Mutating a minibinder against a Deinococcus outer membrane beta-barrel protein

The starting design was a 90-residue minibinder with one strand and three helices. Its target was an outer membrane protein beta-barrel domain-containing protein from Deinococcus, possibly just one domain of it. All structures and binding effects here were computed, not measured.

Target: MGAAYYSILQQNVGQMVRITAGNDQIYGGFGVRVTGDVALRGETPGNSLSGAVTYRGTTGRFDGILGVGAGYNFKNASTFGELSIGVDYRVVDRVAIFAEARQHYYFNGNINPNSRNLSSIAAGFKVRF

Starting design: DKFYIYIQLGKPPPKKDGDDEEEEKEFAERMKILAKYGVEIAKEEDPEEIAKKLVELVEDIVKKAKASDKTKKFALAILKAFVKRALAAA

Predicted complex (target, then binder):
Amino acid sequence: MGAAYYSILQQNVGQMVRITAGNDQIYGGFGVRVTGDVALRGETPGNSLSGAVTYRGTTGRFDGILGVGAGYNFKNASTFGELSIGVDYRVVDRVAIFAEARQHYYFNGNINPNSRNLSSIAAGFKVRF
Amino acid sequence: DKFYIYIQLGKPPPKKDGDDEEEEKEFAERMKILAKYGVEIAKEEDPEEIAKKLVELVEDIVKKAKASDKTKKFALAILKAFVKRALAAA
Repeated sequence: MGAAYYSILQQNVGQMVRITAGNDQIYGGFGVRVTGDVALRGETPGNSLSGAVTYRGTTGRFDGILGVGAGYNFKNASTFGELSIGVDYRVVDRVAIFAEARQHYYFNGNINPNSRNLSSIAAGFKVRF
Repeated sequence: DKFYIYIQLGKPPPKKDGDDEEEEKEFAERMKILAKYGVEIAKEEDPEEIAKKLVELVEDIVKKAKASDKTKKFALAILKAFVKRALAAA
């Protein structure tokens, strides 16, 4: 479906791969999303699974996407909430460029020194089949 | 736009005095792998072949990671589950 690049905004985190799948048209603009975040160096933040409910609204070639969800981090046995906002721009029928921000808040304690927050900003492209 | 799969690589912002040269080379190599498979997937129309390339992509991304074997298997299991669901929906 698509490939992208992203940046994690917090210091003291290691390199990660993020694997996301979803269906954004389950009922009108509502969809669901499941994400696996995997630490490539055995460092903070560790591995997690999360799920979210999403809403996609369209105006012309632009889509706005909101997400709200929760996840579980296996490294520190902690739950977190997720909020996201994203924008897609359809360049052609099969290809969109996008930007996305996700905010994670850890309920059970700090995920890195002095913070319960983990933020990421992504930019990339999406390809439909 | 019903079902989708994304693969993303993440890193912290550049450190002023602390960037690890080995770590930067590892990220650059993984970005090259992501770009290679991204181009191949963009040319492919067969869902089963796209799924195969996605599995290969994640295998190559984790192959030299300094993570445990359990962690590497976790990444592959996640992707394989997602691919299985995507093919069933196709």

Below, target residues are labelled as such, and all others belong to the binder. The binder's strand paired with target Met16 to Gly22 on one edge and target Gly2 to Ile8 on the other. Helix 1 lay against target Tyr5, Gln15 and Arg41, while helices 2 and 3 covered a hydrophobic patch including target Ile19, Val38 and Leu40. Each design was made from, and compared with, the best so far, called the incumbent.

1. Under p.Pro14Trp and p.Ala75Val, predicted affinity went down sharply. In the loop after the strand, Pro14 had only grazed target Gln11, whereas tryptophan lay against target Leu9 and Gln11. In helix 3, valine met target Val38 just as alanine had. Elsewhere, Met31 lost target Tyr5. The extra bulk may have disturbed the fit, but neither mutation was tested alone. The starting design stayed.

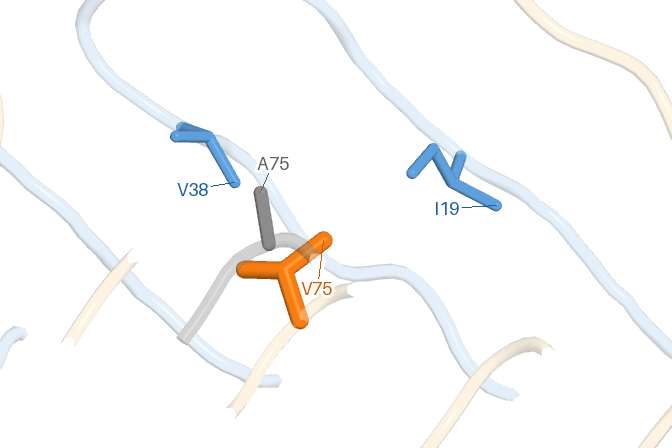
Close-up of p.Ala75Val, with the old side chain gray, the new one orange, and target Ile19 and Val38 blue. The close-ups each come from a single predicted structure, whose polar contacts are dashed; the text counts only contacts that most of the models share.

2. It seemed that p.Tyr6Glu and p.Glu26Asp, placed in the incumbent, were favorable to predicted binding. On the strand, Glu6 replaced tyrosine's hydrogen bond to target Lys126 with a salt bridge, and Asp26 in helix 1 preserved the bridge to target Arg41. The pose shifted: the strand lost backbone bonds to target Gly2 and Ala4, and Phe3 gained one to target Phe129, at the opposite end of that chain. The new pairing may have mattered as much as the charge. Both mutations were carried forward.

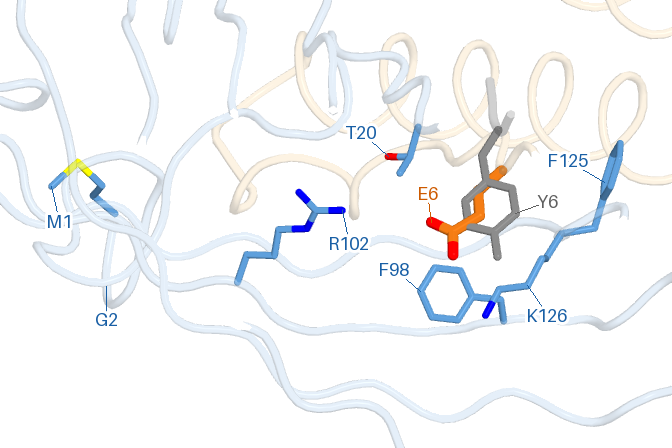
The p.Tyr6Glu site with target Thr20, Phe98 and Lys126.

3. The p.Pro12Ile, p.Pro13Leu and p.Thr71Asn variant was a keeper, predicted to bind better. The prolines at the strand's end had brushed target Gly14 and rested on target Asn12. Ile12 and Leu13 formed backbone hydrogen bonds to target Gly14 and Ser119, and together contacted target Met16, Pro45, Leu118 and Ile121. Proline lacks a backbone NH, so replacing it plausibly let the pairing extend. In helix 3, Asn71 traded threonine's contact with target Leu40 for target Val38 and hydrogen bonds to target Asn47 and the target Ala39 backbone. All three entered the incumbent together.

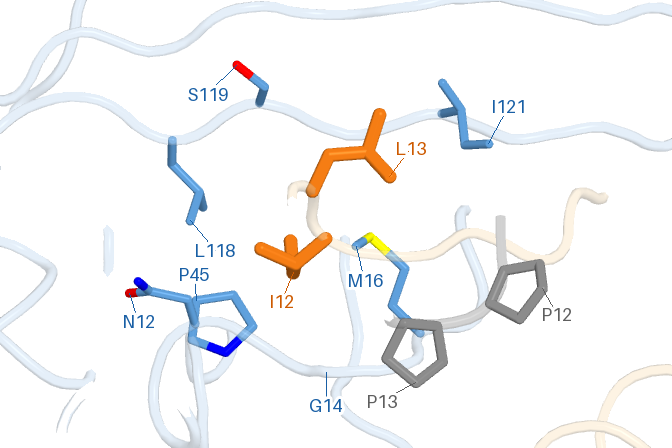
Mutations p.Pro12Ile and p.Pro13Leu near target Gly14, Met16, Ser119 and Ile121, with the old binder laid onto the new pose.

4. Predicted affinity after p.Gly18His, p.Asp26Met and p.Val62Phe stood about level with the incumbent's. In helix 2, Phe62 reached target Val17, Val38 and Leu40, where valine had only skimmed the last. Met26 gave up the salt bridge to target Arg41, and loop residue His18 added only faint contacts. Gains and losses may have cancelled, and nothing was kept.

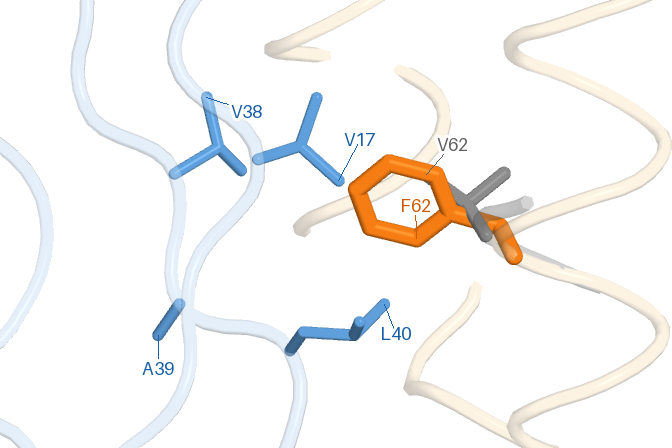
The p.Val62Phe site beside target Val17, Val38 and Leu40.

5. Applied to this binder, p.Arg30Glu and p.Leu79Phe yielded a looser predicted binder and were discarded. Arg30 in helix 1 had hydrogen-bonded to target Gln15. Glu30 instead bridged to target Arg41, but Asp26 lost its own bridge there, so the charge reversal apparently just swapped partners. In helix 3, Phe79 touched target Ile19 as leucine had, while Val58 lost that contact, possibly through crowding.

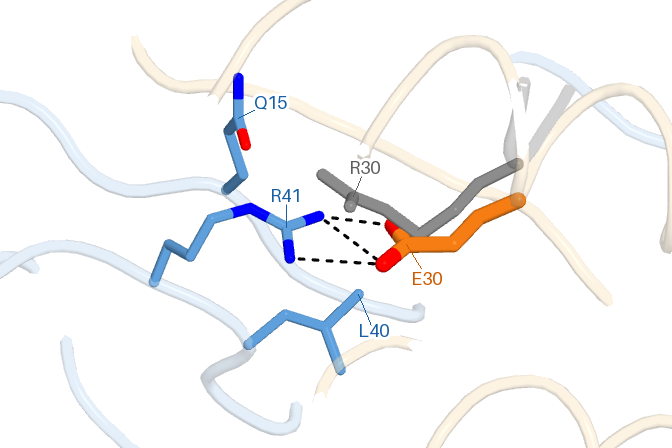
The p.Arg30Glu site with target Gln15, Leu40 and Arg41.

6. Under p.Leu9Gly, p.Lys16Ala and p.Ile41Leu, computed affinity went down. Gly9 retained the backbone bond to target Ala123 but had no side chain to cover target Val17. Loop position 16 moved from target Gln10 to Gln11, and Leu41 in helix 1 kept target Phe125, lost target Val127 and gained a backbone bond to target Arg94. Glycine, a poor strand former, was a reasonable suspect, though not isolated. The incumbent stayed.

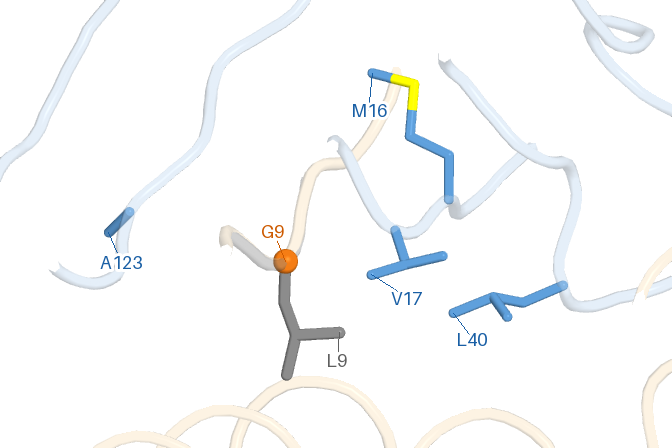
Mutation p.Leu9Gly near target Val17 and Ala123.

7. In the incumbent, p.Ile12Val, p.Arg30Lys and p.Glu45Asp seemed inconsequential for predicted binding and were not retained. Valine, beta-branched like isoleucine, preserved the backbone bond to target Gly14, and Lys30 still hydrogen-bonded to target Gln15. Loop residue Asp45 turned a marginal contact with target Arg94 into a salt bridge, without evident benefit.

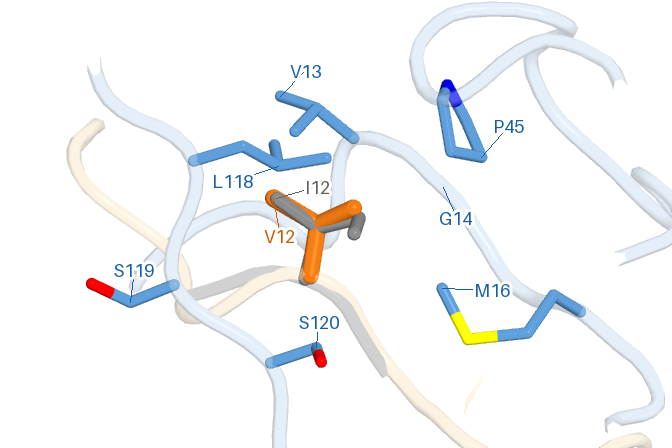
The p.Ile12Val site among target Gly14, Pro45 and Leu118.

8. The p.Lys2Phe and p.Gly38Ala variant brought no predicted gain or loss and was set aside. Near the binder's N-terminus, phenylalanine leaned on target Gln25 as lysine had. In helix 1, alanine firmed up glycine's glancing contact with target Phe125, perhaps too small an addition to matter.

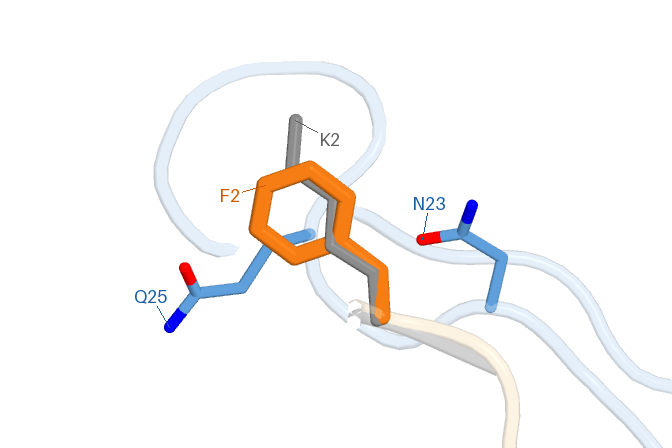
Mutation p.Lys2Phe beside target Asn23 and Gln25.

9. Modelled affinity after p.Lys15Gly and p.Glu23Asp stood level with that of the incumbent, which remained. Loop position 15 had little contact with the target either way. In helix 1, Asp23 made a salt bridge to target Arg41, which glutamate had hardly reached. That arginine already had Asp26 as a partner, so another acid may have been redundant.

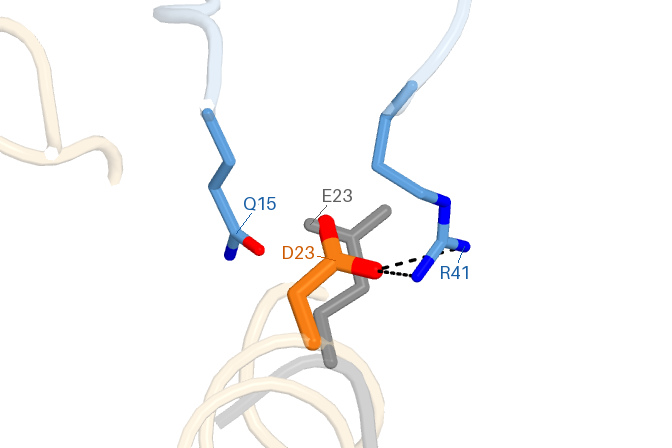
The p.Glu23Asp site with target Gln15 and Arg41.

10. Together, p.Tyr4Leu and p.Leu57Val yielded a binder predicted to be equivalent to the incumbent. On the strand, Leu4 held the backbone bond to target Gly22 and still met target Asp24 and Arg128, but lost the ring's contacts with target Asn23 and Lys126. Val57 in helix 2 no longer reached target Phe125. Those contacts appeared dispensable, but neither mutation was adopted.

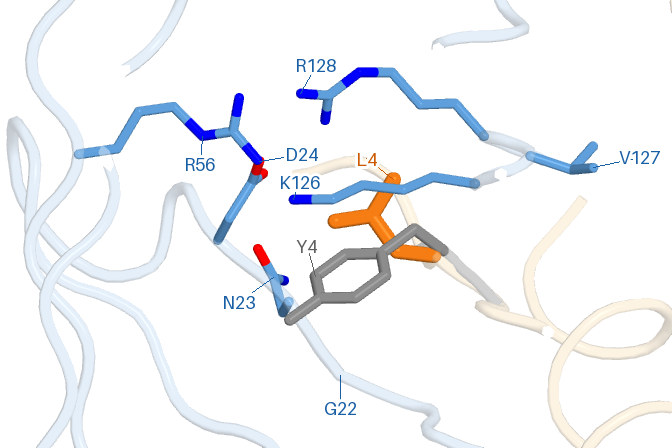
Mutation p.Tyr4Leu near target Gly22, Asp24, Lys126 and Arg128.

11. Under p.Ala75Leu and p.Phe82Ile, predicted affinity fell, and both helix 3 mutations were dropped. Phe82 had spanned target Ile19, Thr20, Ala21 and Val34, whereas isoleucine reached only target Ala21. Leu75 added target Val17 and Ile19, yet Ile61 lost target Leu40. Losing the broad ring could explain the decline, as could crowding at position 75, which was also enlarged in design 1.

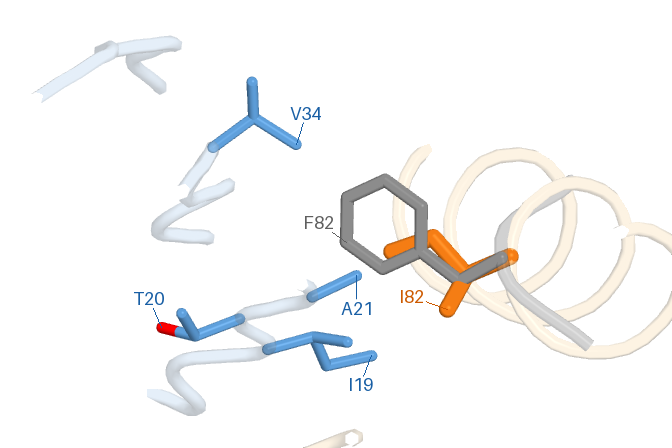
The p.Phe82Ile site with target Ile19, Thr20, Ala21 and Val34.

12. It seemed that p.Tyr4His and p.Gln8Glu made no real difference to modelled binding, so the incumbent stood. His4 covered less of the target than tyrosine, and Glu8 kept glutamine's contacts while putting a negative charge near target Glu100. Their backbone bonds to target Gly22 and Arg18 survived, which may be why the strand tolerated both.

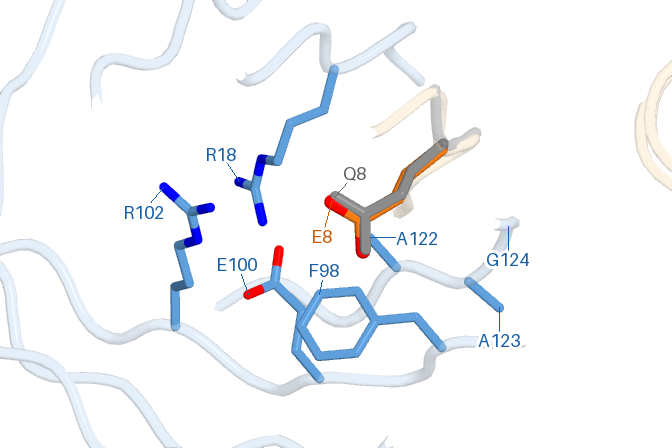
Mutation p.Gln8Glu among target Arg18, Phe98 and Glu100.

13. The p.Arg30Ala and p.Leu79Ala variant gave no gain and no loss in predicted affinity, and was not kept. Ala30 shed both the hydrogen bond to target Gln15 and the like-charge approach to target Arg41. Ala79 scarcely reached target Ile19. Since both original side chains could go, design 5 probably suffered from what it introduced more than from what it removed.

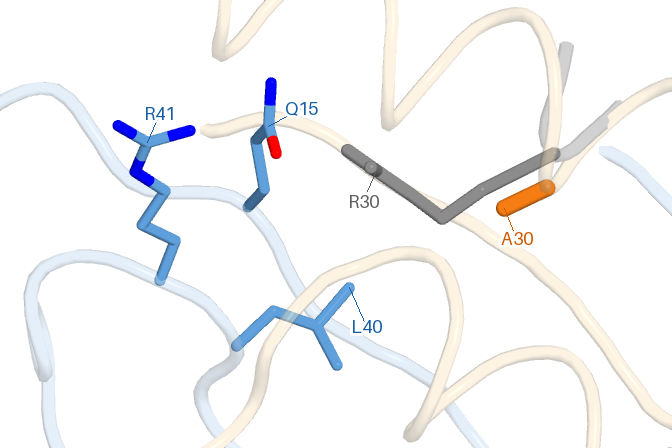
The p.Arg30Ala site beside target Gln15, Leu40 and Arg41.

14. Computed affinity after p.Ile5Phe, p.Leu9Phe and p.Ser68Gly stood far below that of the incumbent. Both strand positions kept their backbone bonds, and Phe5 still met target Phe129, but position 9 switched from target Val17 to Leu40. Helix 1 lost contacts with target Arg94, Val95 and Gly124, suggesting that the rings displaced it. Gly68 gave up only a light touch on target Glu43, though it may have loosened its loop. None was retained.

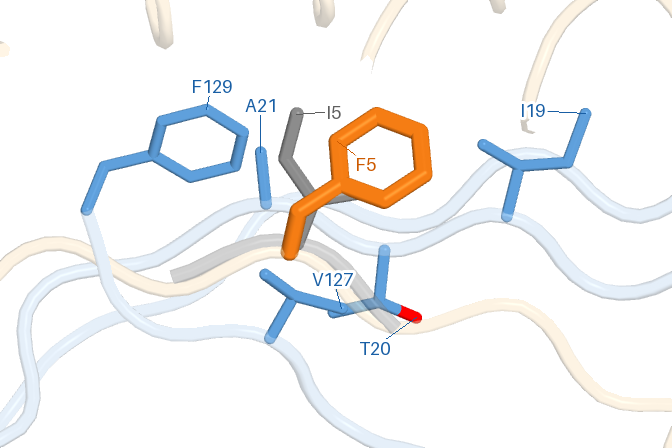
Mutation p.Ile5Phe near target Ile19, Val127 and Phe129.

15. Applied to this binder, p.Glu6Ser and p.Ile50Tyr yielded a predicted match for the incumbent, which stayed. Ser6 kept the backbone bond to target Thr20 but lost the salt bridge to target Lys126. In helix 2, Tyr50 kept target Phe129, added target Arg94 and Val127, and hydrogen-bonded to the backbone of target Arg128. Either tyrosine compensated or the bridge was worth little.

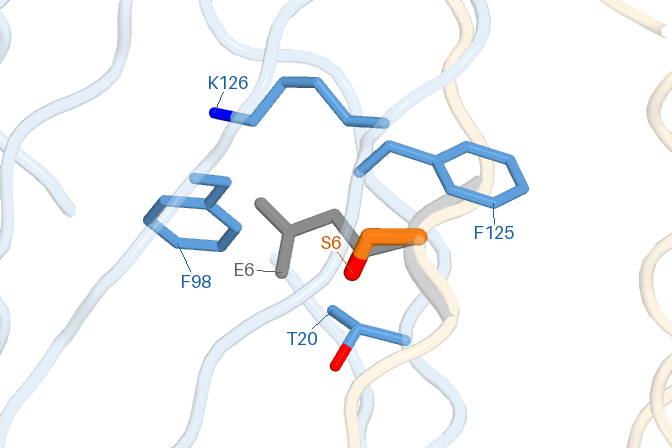
The p.Glu6Ser site with target Thr20, Phe98 and Lys126.

16. Under p.Tyr4Ser, p.Ala65Met and p.Phe74Ser, expected affinity dropped steeply, and the design was rejected. The binder's Phe74, in helix 3, had nestled against target Val38, Asn47, Leu49 and Phe74, while serine made no lasting contact. Met65 in helix 2 engaged target Leu40 less than alanine had, and Ser4 kept its backbone bond but covered less surface. The Glu6 and Asp26 salt bridges also disappeared. Position 4 had tolerated other replacements, making the lost helix 3 ring a likely but unproven cause.

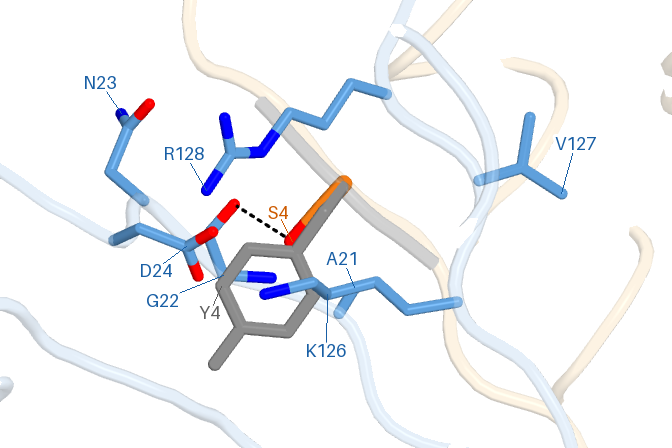
Mutation p.Tyr4Ser beside target Gly22, Lys126 and Arg128.

17. Placed in the incumbent, p.Gly10Ile, p.Lys11Arg and p.Ile41Pro seemed highly unfavorable to predicted binding and were discarded. Gly10 and Lys11 had made backbone bonds to target Met16 and Ile121, and Ile41 had rested on target Phe125 and Val127. The mutant could not be placed reliably, so no new contacts were available to explain the result. Proline may have broken helix 1, or isoleucine may have crowded the strand.

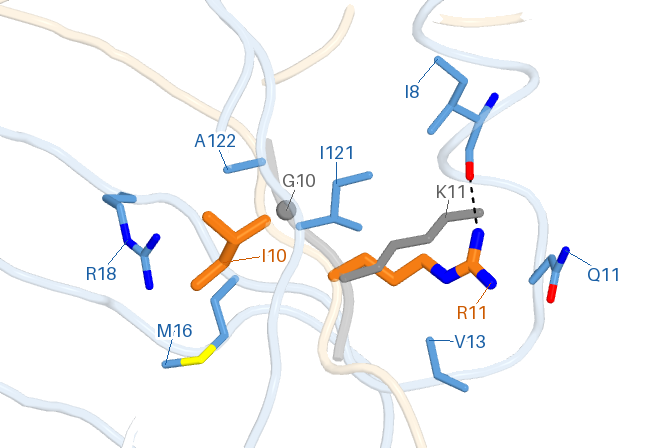
The p.Gly10Ile and p.Lys11Arg sites with target Met16, Arg18 and Ile121.

18. The p.Lys2Pro and p.Glu45Asp variant showed no predicted gain or loss and was not adopted. Pro2 kept lysine's contact with target Gln25 and added target Asn23 and a backbone bond to target Asp24. Asp45 again bridged to target Arg94. The contacts did not explain why these additions brought nothing.

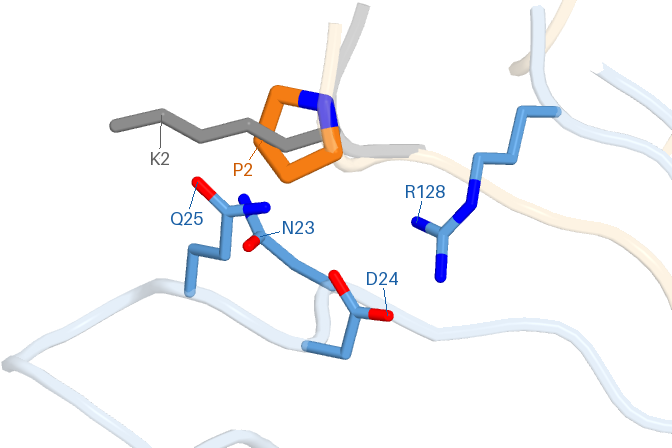
Mutation p.Lys2Pro near target Asn23, Asp24 and Gln25.

The best overall was design 3, carrying p.Tyr6Glu, p.Pro12Ile, p.Pro13Leu, p.Glu26Asp and p.Thr71Asn. It was predicted to bind far better than the start, with a confidently modelled interface.

Final design: DKFYIEIQLGKILPKKDGDDEEEEKDFAERMKILAKYGVEIAKEEDPEEIAKKLVELVEDIVKKAKASDKNKKFALAILKAFVKRALAAA

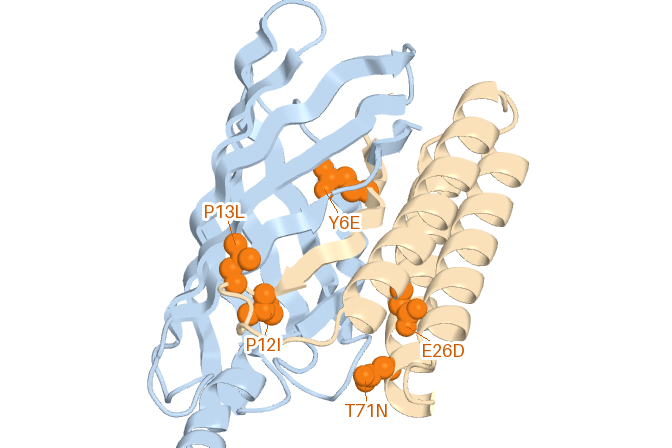
The whole final complex, with the target pale blue, the binder pale orange and side chains differing from the start as orange spheres.

The predictions favored a binder whose strand paired along both edges, with positions 3 to 13 lying between target Gly14 to Gly22 and target Ser119 to Phe129. Hydrophobic residues with a free backbone NH suited positions 12 and 13, although their gain came together with Asn71. Positions 4, 6 and 8 accepted other side chains while their backbone bonds held. Leucine was the best supported choice at position 9, where designs with glycine or phenylalanine both lost ground.

Around the strand, the predictions favored hydrophobic cover: aromatic Phe74 and Phe82 over target Ile19, Val34, Val38 and Leu49, small residues at 65 and 75, and an aliphatic residue at 41 against target Phe125 and Val127. Acids at 6 and 26 complemented target Lys126 and Arg41, though each could be replaced alongside other mutations without a net loss, and extra salt bridges to target Arg41 or Arg94 brought no evident gain.

The changes to avoid, all inferred from combined mutations, were stripping the helix 3 rings, adding bulk at 5, 9, 10, 14, 65 or 75, putting glycine at 9 or proline at 41, and pairing Glu30 with Phe79.